# Side-chain replacements in a nanobody against an ArsR family regulator

The target is an ArsR family transcriptional regulator from Bacillota.

Target sequence: MSLTRVFRALADETRRQILQLLQEGDLTAGEIAAHFELSWPTISHHLNVLKQAHLVQDYRKGQHIYYSLNTTVFQEVMSWVMALMAERERKKAGEAGRRGKEKQGGEGGCRRKIRARTMLSPGEA

Starting nanobody, numbered sequentially along the chain: QLQLVESGGGLVQAGGSMRLSCAASRNSDLSSMGWHRQAPGKQRELVAKISDGGTRYADSVKGRFTISRDNTKNTVYLQMNSLKVEDTAVYYCAAFLRSNPEIYWGQGTQVTVSS

Structure prediction before any mutation:
């Protein structure tokens, strides 16, 4: 899905705490809500935001409905970060290789506008 | 369908005590039960909850309120001690079933604390 939606979902501390709970095992909505002092409608809202960002998924096991982590989305975020860091290391190597150091700063600044989908994810454009 | 029936609300003087009850209408496989309250002009807030993992309370009621559940797990109680005027609200029983992510609500019972 959208990296923007994922980052917005991850920006909230409660939503990150819900993800940490689900790292330890799958839980029903009521079991998740039991860990917080927040109102239950607030917890349900957080679960919807996480589900719409595809950071969690729900599934039926027997007569129960559980929430679980969707690790594929986390891999997409990690790939974007890794691609960004690889680009930085390439620029550092290019700067060191030039040695002729006549102009250093101006070339990098305005040229940093890069479409994330085009450059930063493997196989994504 | 799950129905939740509250009882025990009413008028009480500040410093007094009151006990609320909530009965679920079917054989429980409830994952969590609890109480929320809504004062005039305010948003509904969690008061207390009980699940297999134990009990939790809002900071504003810790040490004064106690939630418990009967042996059949179909009924929860809220014992409210040392009541304050700011505890005045409609109190709602709520529950989760393990089979459904939706919240089930009772009809609400008025608790009024007078000075």
């Amino acid at each position: 899905m959208s990296l923007t939606r994922v980052f917005r979902a991850l920006a909230d501390e409660t939503r990150r705490q819900i993800l940490q709970l689900l790292q330890e095992g799958d839980l029903t909505a009521g079991e998740i809500a039991a860990h917080f002092e927040l109102s239950w409608p607030t917890i349900s809202h957080h679960l919807n935001v996480l589900k719409q960002a595809h950071l969690v998924q729900d599934y039926r096991k027997g007569q129960h409905i559980y929430y679980s982590l969707n690790t594929t989305v986390f891999q997409e975020v990690m790939s974007w970060v890794m691609a960004l860091m690889a680009e930085r290391e390439r620029k550092k190597a290019g700067e060191a290789g030039r040695r002729g150091k006549e102009k250093q700063g101006g070339e990098g600044g305005c040229r940093r506008k890069i479409r994330a989908r085009t450059m930063l994810s493997p196989g994504e454009a | 369908q799950l129905q939740l029936v509250e009882s025990g609300g009413g008028l009480v003087q500040a410093g007094g005590s009151m006990r609320l009850s909530c009965a679920a209408s079917r054989n429980s496989d409830l994952s969590s039960m609890g109480w929320h309250r809504q004062a005039p002009g305010k948003q509904r807030e969690l008061v207390a909850k009980i699940s297999d993992g134990g009990t939790r309370y809002a900071d504003s009621v810790k040490g004064r309120f106690t939630i418990s559940r009967d042996n059949t797990k179909n009924t929860v109680y809220l014992q409210m001690n040392s009541l304050k005027v700011e505890d005045t609200a409609v109190y709602y029983c709520a529950a989760f079933l393990r089979s459904n992510p939706e919240i089930y609500w009772g009809q609400g019972t008025q608790v009024t604390v007078s000075s």

All structures and effects described here come from computation, not experiment.

## S99Y

How would binding shift if the binder took on S99Y? It is predicted to weaken sharply. Ser99, in CDR3, only grazes the target's Arg60, Gln63, His64 and Ile65, and with tyrosine there is no reliable binding pose. Such light contacts explain little, though the ring may need more room than the site offers.

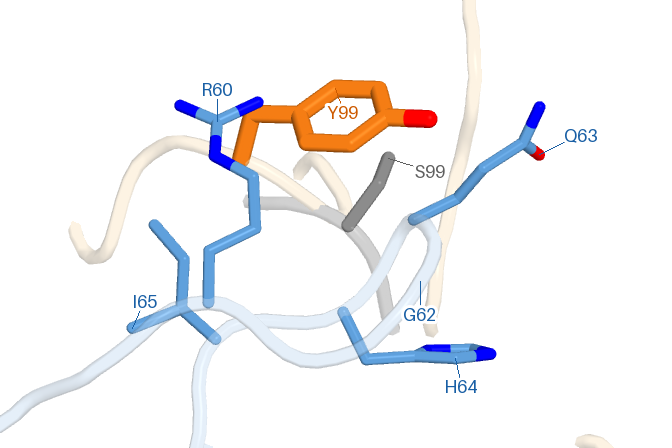
S99Y beside target Arg60 and Gly62 to Ile65, with the old side chain in gray, the new one in orange and target residues in blue. Throughout, dashed lines are the polar contacts of just the one model drawn; the text follows the consensus of the predictions, so the two can differ.

## I103D

Does I103D impair binding? Yes, predicted binding is badly impaired. Ile103 in CDR3 rests against the target's Trp40 and Pro41, while the aspartate design cannot be placed with confidence. A charged group is probably a poor substitute for hydrocarbon against those largely nonpolar rings.

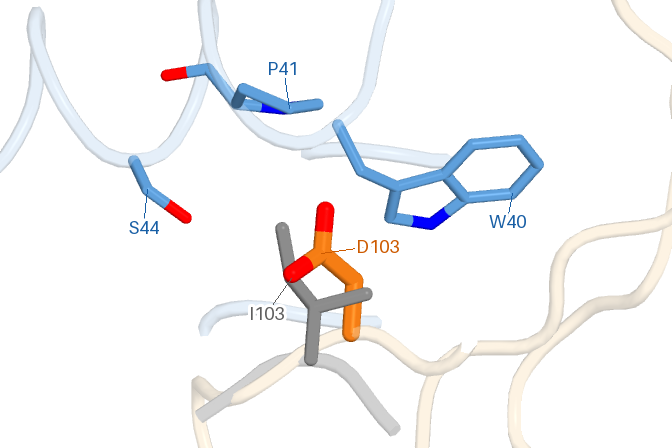
I103D with target Trp40, Pro41 and Ser44.

## S31F

Would one expect the S31F design to bind less well than the best design so far? Yes, much weaker binding is predicted. Ser31 in CDR1 just brushes the target's Gly30, and phenylalanine leaves the binder without a convincing fit. A bulky ring may crowd the target helix here.

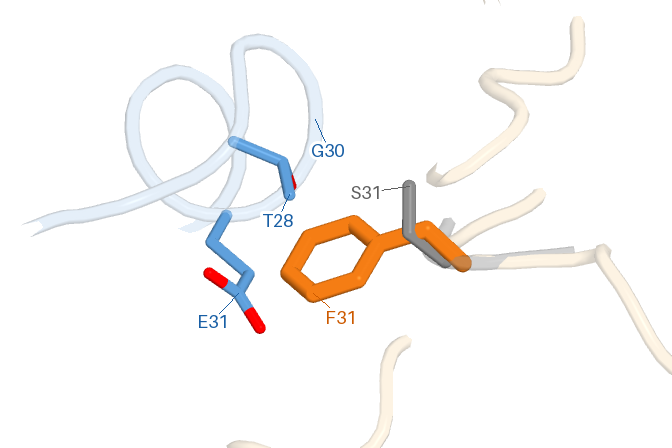
S31F laid onto the earlier design's pose, near target Thr28, Gly30 and Glu31.

## F96T

True or false: would F96T cost the binder some binding? True, a large loss is predicted. Phe96 in CDR3 lies against the target's Ala29, Gly30, Ala33 and Trp40. With threonine, no dependable complex emerges, presumably because a short, partly polar side chain cannot cover this broad nonpolar patch.

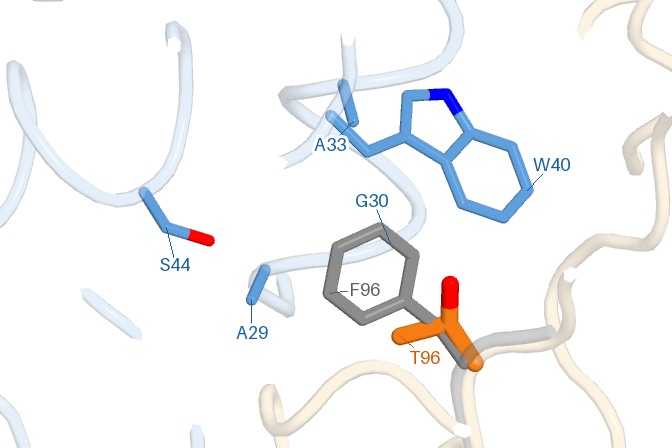
F96T laid onto the earlier design's pose, with target Ala29, Gly30, Ala33 and Trp40.

## R98Y

What would R98Y do to binding? It is predicted to strengthen it. Arg98 in CDR3 leans on the target's His64 and makes a backbone-to-backbone hydrogen bond with Ile65. Tyrosine keeps both interactions and also reaches target Thr28 and Glu31. Its flat ring likely offers a better packing surface than arginine's flexible chain. The replacement is carried forward.

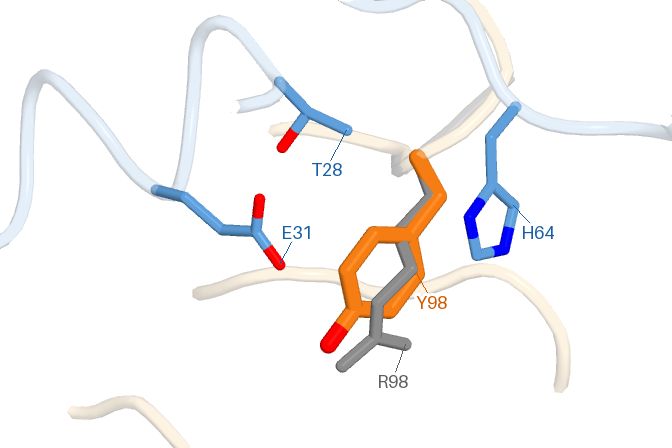
R98Y among target Thr28, Glu31 and His64.

## R56Y

Does R56Y harm binding? Yes, a severe drop is predicted. Arg56 in CDR2 makes only glancing contact with the target from Ala34 to Glu37, yet the tyrosine design has no trustworthy pose. One possible reason is the loss of a positive charge near the acidic Glu37, since charges can attract without close packing.

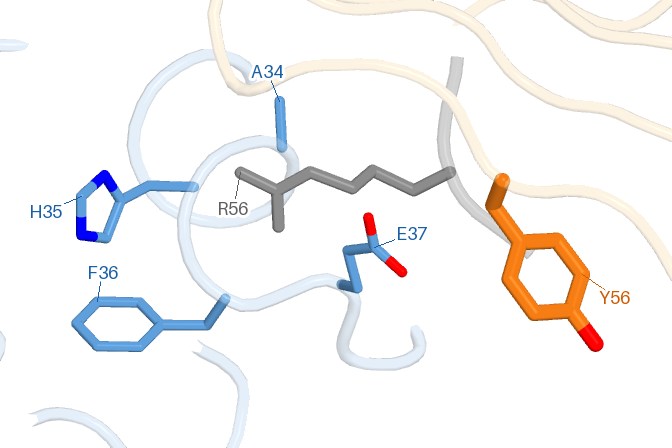
R56Y beside target Ala34, His35, Phe36 and Glu37.

## G53L

Is G53L expected to weaken binding? No, better binding is predicted. Gly53 in CDR2 has no lasting contact with the target, whereas leucine settles against target Ala34 and His35. That contact may help, and so may the stiffer backbone that comes from giving up a glycine. Leu53 joins Tyr98 in the best design so far.

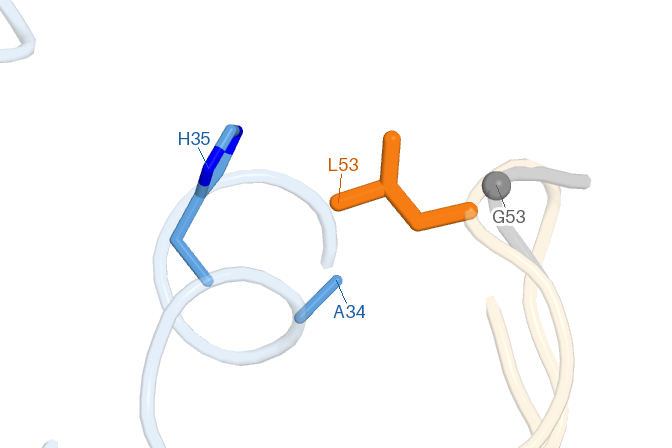
G53L next to target Ala34 and His35.

## L53F

Is it true that L53F would cost binding? It is, and the computed loss is large. The binder's Leu53 sits against target Ala34 and His35, but phenylalanine yields no credible arrangement of the two proteins. Both side chains are hydrophobic, which suggests that the size or rigid shape of the ring is the trouble.

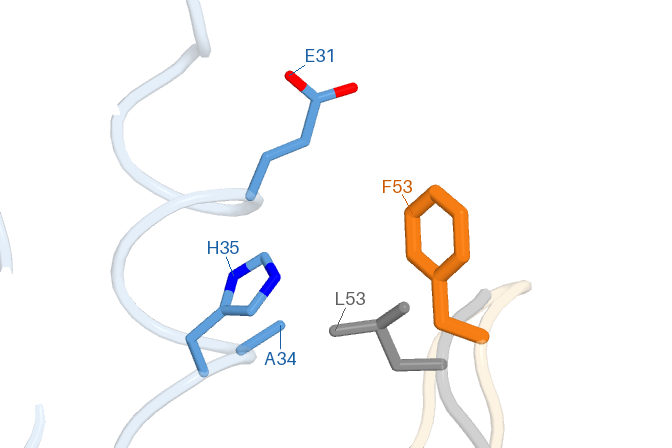
L53F with target Glu31, Ala34 and His35.

## F96S

How would binding respond to F96S? It is expected to fall steeply. Serine removes the binder ring that covers target Ala29, Gly30, Ala33 and Trp40, and the pose becomes uncertain. Threonine fares the same way, so this position appears to need a large nonpolar surface.

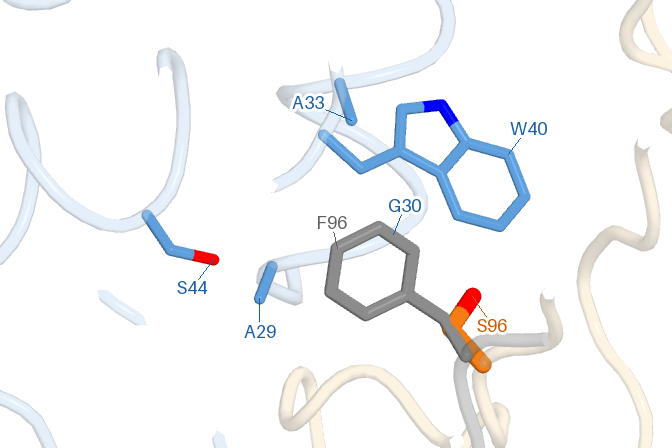
F96S laid onto the earlier design's pose, facing target Ala29, Gly30, Ala33 and Trp40.

## Y98N

Does Y98N weaken binding? Yes, modelled binding is far weaker. The binder's Tyr98 contacts target Thr28, Glu31 and His64 and hydrogen-bonds to Ile65, while the asparagine design finds no reliable placement. Asparagine could in principle make the same backbone bond, so the missing ring is the likelier cause.

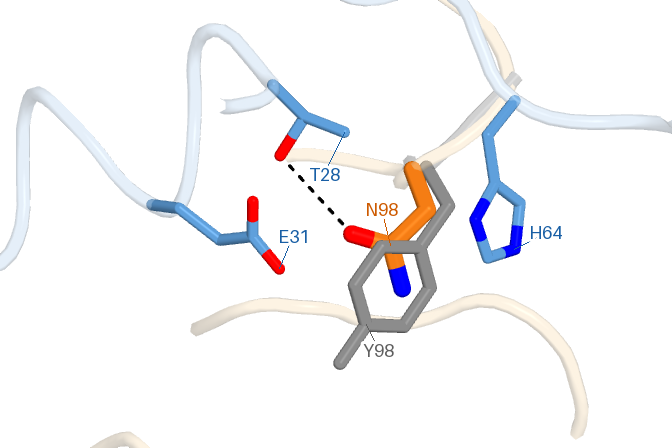
Y98N near target Thr28, Glu31 and His64.

## Y98R

Would one expect Y98R to bind less well than the best design so far? Yes, far weaker binding is predicted. Returning to arginine, now with Leu53 present, preserves the contact with target His64 and the backbone bond to Ile65 but gives up Thr28 and Glu31.

Elsewhere, binder Ser32 gains a hydrogen bond to the backbone of target Gly30, and binder Arg56 loses the packing it has by now acquired against target Glu37. The new bond evidently does not make up for the losses.

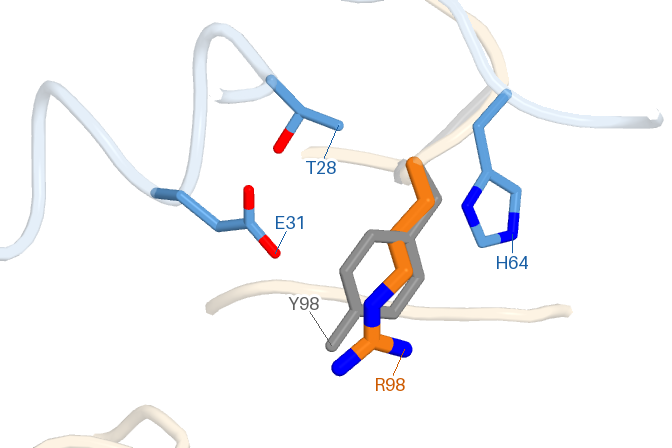
Y98R with target Thr28, Glu31 and His64.

## S32D

True or false: would S32D give up some binding? True, and a great deal of it by prediction. Ser32 in CDR1 touches the target's Trp40, and with aspartate the complex cannot be modelled confidently. Pulling a carboxylate out of water to sit beside that ring is probably costly.

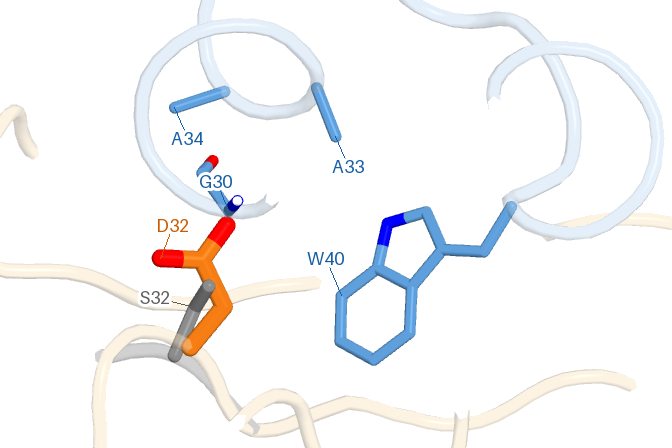
S32D among target Gly30, Ala33, Ala34 and Trp40.

## S32L

How would binding change with S32L? It is predicted to strengthen. Where the binder's serine meets only target Trp40, leucine also reaches Gly30, Ala33 and Ala34. These small residues leave a nonpolar helix face that a branched hydrocarbon seems to cover well. Nearby, binder Leu46 picks up contact with Trp40 as binder Lys49 loses it. Leu32 is kept, alongside Leu53 and Tyr98.

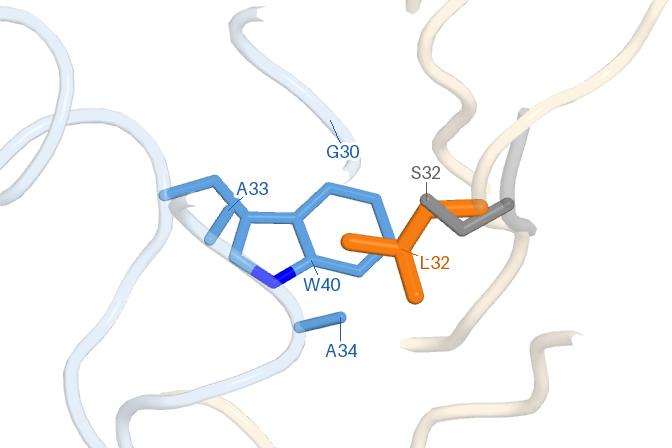
S32L among target Gly30, Ala33, Ala34 and Trp40.

## A95L

Does A95L impair binding? Yes, predicted binding suffers heavily. Alanine and leucine at this CDR3 position both just skim the target's Trp40, so the contacts do not explain the result. The larger side chain might disturb the nanobody's own packing at the base of the loop.

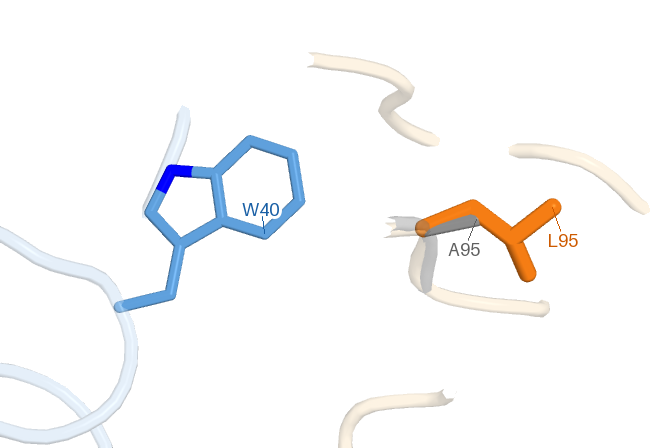
A95L near target Trp40.

## L53H

Should L53H be expected to bind less well than the best design so far? No, comparable binding is predicted. The binder's leucine rests on target Ala34 and His35, while histidine holds no steady contact. That packing therefore looks dispensable, at least with Leu32 present, and the earlier gain may owe something to simply replacing glycine. Leu53 stays.

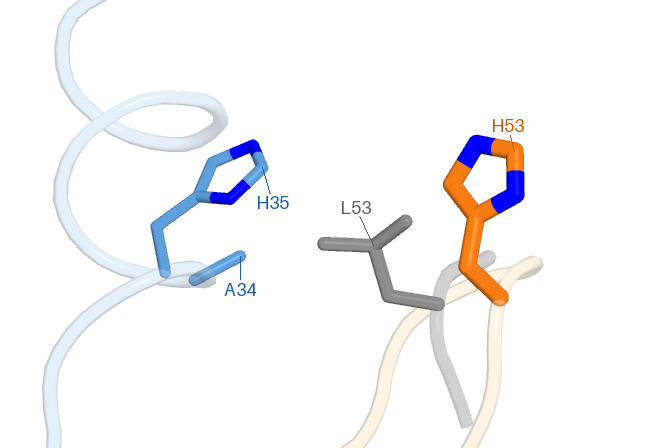
L53H beside target Ala34 and His35.

## G34A

Is it true that G34A would take away some binding? Yes, a major loss is predicted. Gly34 in CDR1 lies at the very edge of contact with target Trp40, and alanine leaves no well-defined pose. Since the difference is a single methyl group, glycine may be valuable for the space it leaves the tryptophan.

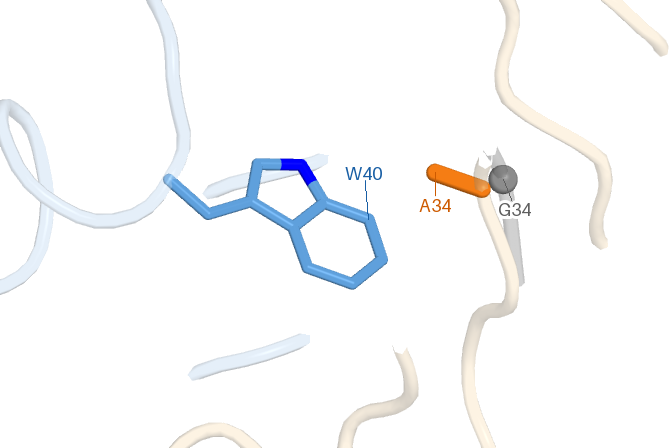
G34A next to target Trp40.

## A94W

Which way would binding move with A94W? It is expected to weaken greatly. Ala94 in CDR3 sits directly against the target's Trp40, and the tryptophan design has no convincing bound arrangement. A second large ring probably competes for the space that the target's ring occupies.

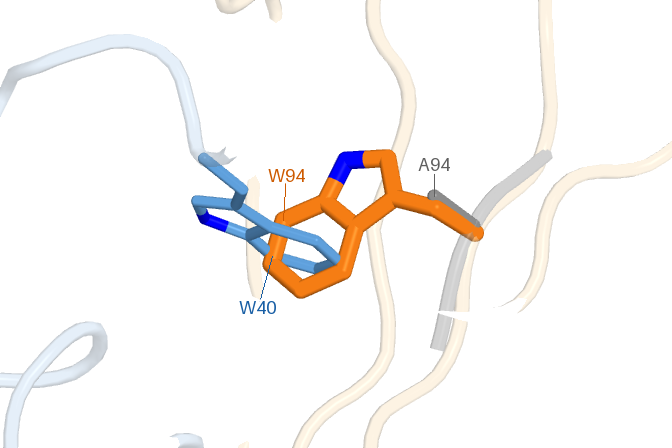
A94W laid onto the earlier design's pose, with target Trp40.

## Y57P

Does Y57P hurt binding? No, predicted binding is left about intact. Tyr57 in CDR2 has only marginal contact with target Glu37, as does proline. The interface seems to depend little on this side chain, even when its replacement restricts the backbone. With no clear gain, Tyr57 is retained.

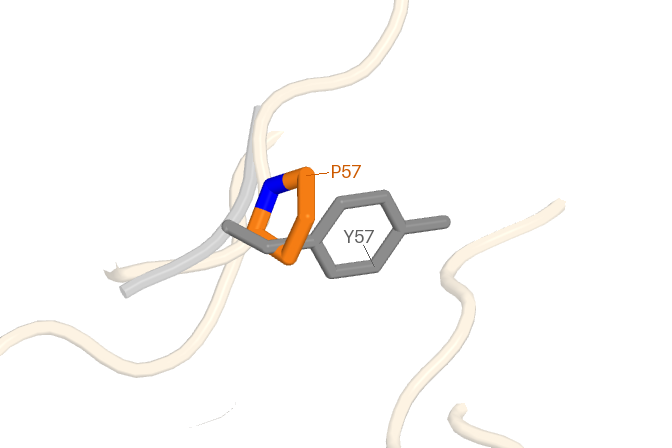
Y57P, with no target residue close enough to be drawn.

## A95G

Is the A95G design expected to bind less well than the best design so far? No, similar binding is predicted. Glycine, like the binder's Ala95, scarcely meets target Trp40. Taken with the leucine result, this suggests a position that can lose a methyl group but has little room for added bulk. Ala95 remains.

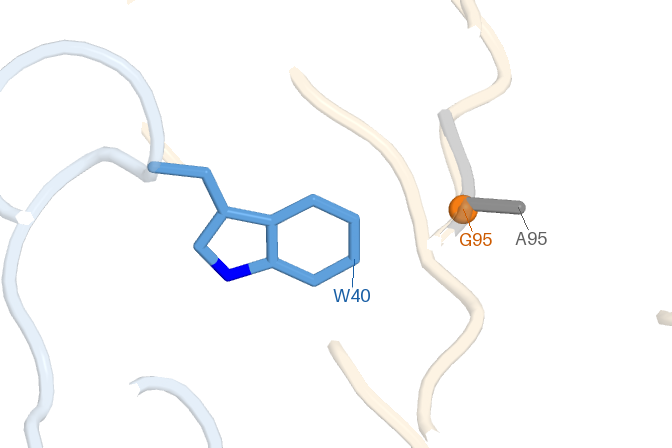
A95G near target Trp40.

## The design with S32L, G53L and R98Y

The best design overall is: QLQLVESGGGLVQAGGSMRLSCAASRNSDLSLMGWHRQAPGKQRELVAKISDLGTRYADSVKGRFTISRDNTKNTVYLQMNSLKVEDTAVYYCAAFLYSNPEIYWGQGTQVTVSS

It carries S32L, G53L and R98Y and is predicted to bind far better than the starting nanobody, with a confidently modelled interface.

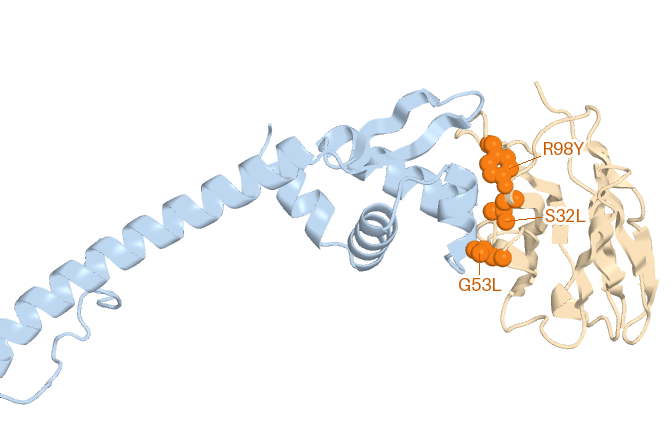
The whole final complex, with the target in pale blue, the binder in pale orange and side chains that differ from the start as orange spheres.

## What this target wants from a binder

The predictions favor a close, mostly nonpolar fit around the target's Trp40 and the helix face from Ala29 to Ala34. On the binder, that means a large ring like Phe96 and branched hydrophobic side chains like Leu32 and Ile103, with small residues at Gly34 and Ala94 apparently leaving room for the tryptophan. Framework residues contribute too: His36 and Leu46 meet target Trp40, and Trp105 meets target Pro41.

At the target's strand, the predictions favor tyrosine at binder position 98, which spans target Thr28, Glu31 and His64 while its backbone bonds to Ile65. Binder Pro101 lies on target Ile65 and Tyr67.

In CDR2, Lys49 hydrogen-bonds to the backbone of target Ala33, Ala34 and Phe36, and Arg56 forms a salt bridge with target Glu37 in the final model, which argues for keeping its positive charge. Binder position 53 does about equally well with leucine or histidine. The roles of Lys49, Pro101 and the framework residues rest on modelled contacts alone, since none is replaced.

The predictions disfavor aspartate at binder positions 32 and 103, small polar side chains at 96 and 98, arginine at 98, phenylalanine at 53 and tyrosine at 56. They also disfavor added bulk at 31, 34, 94, 95 and 99, so light contact with the target should not be read as room to grow.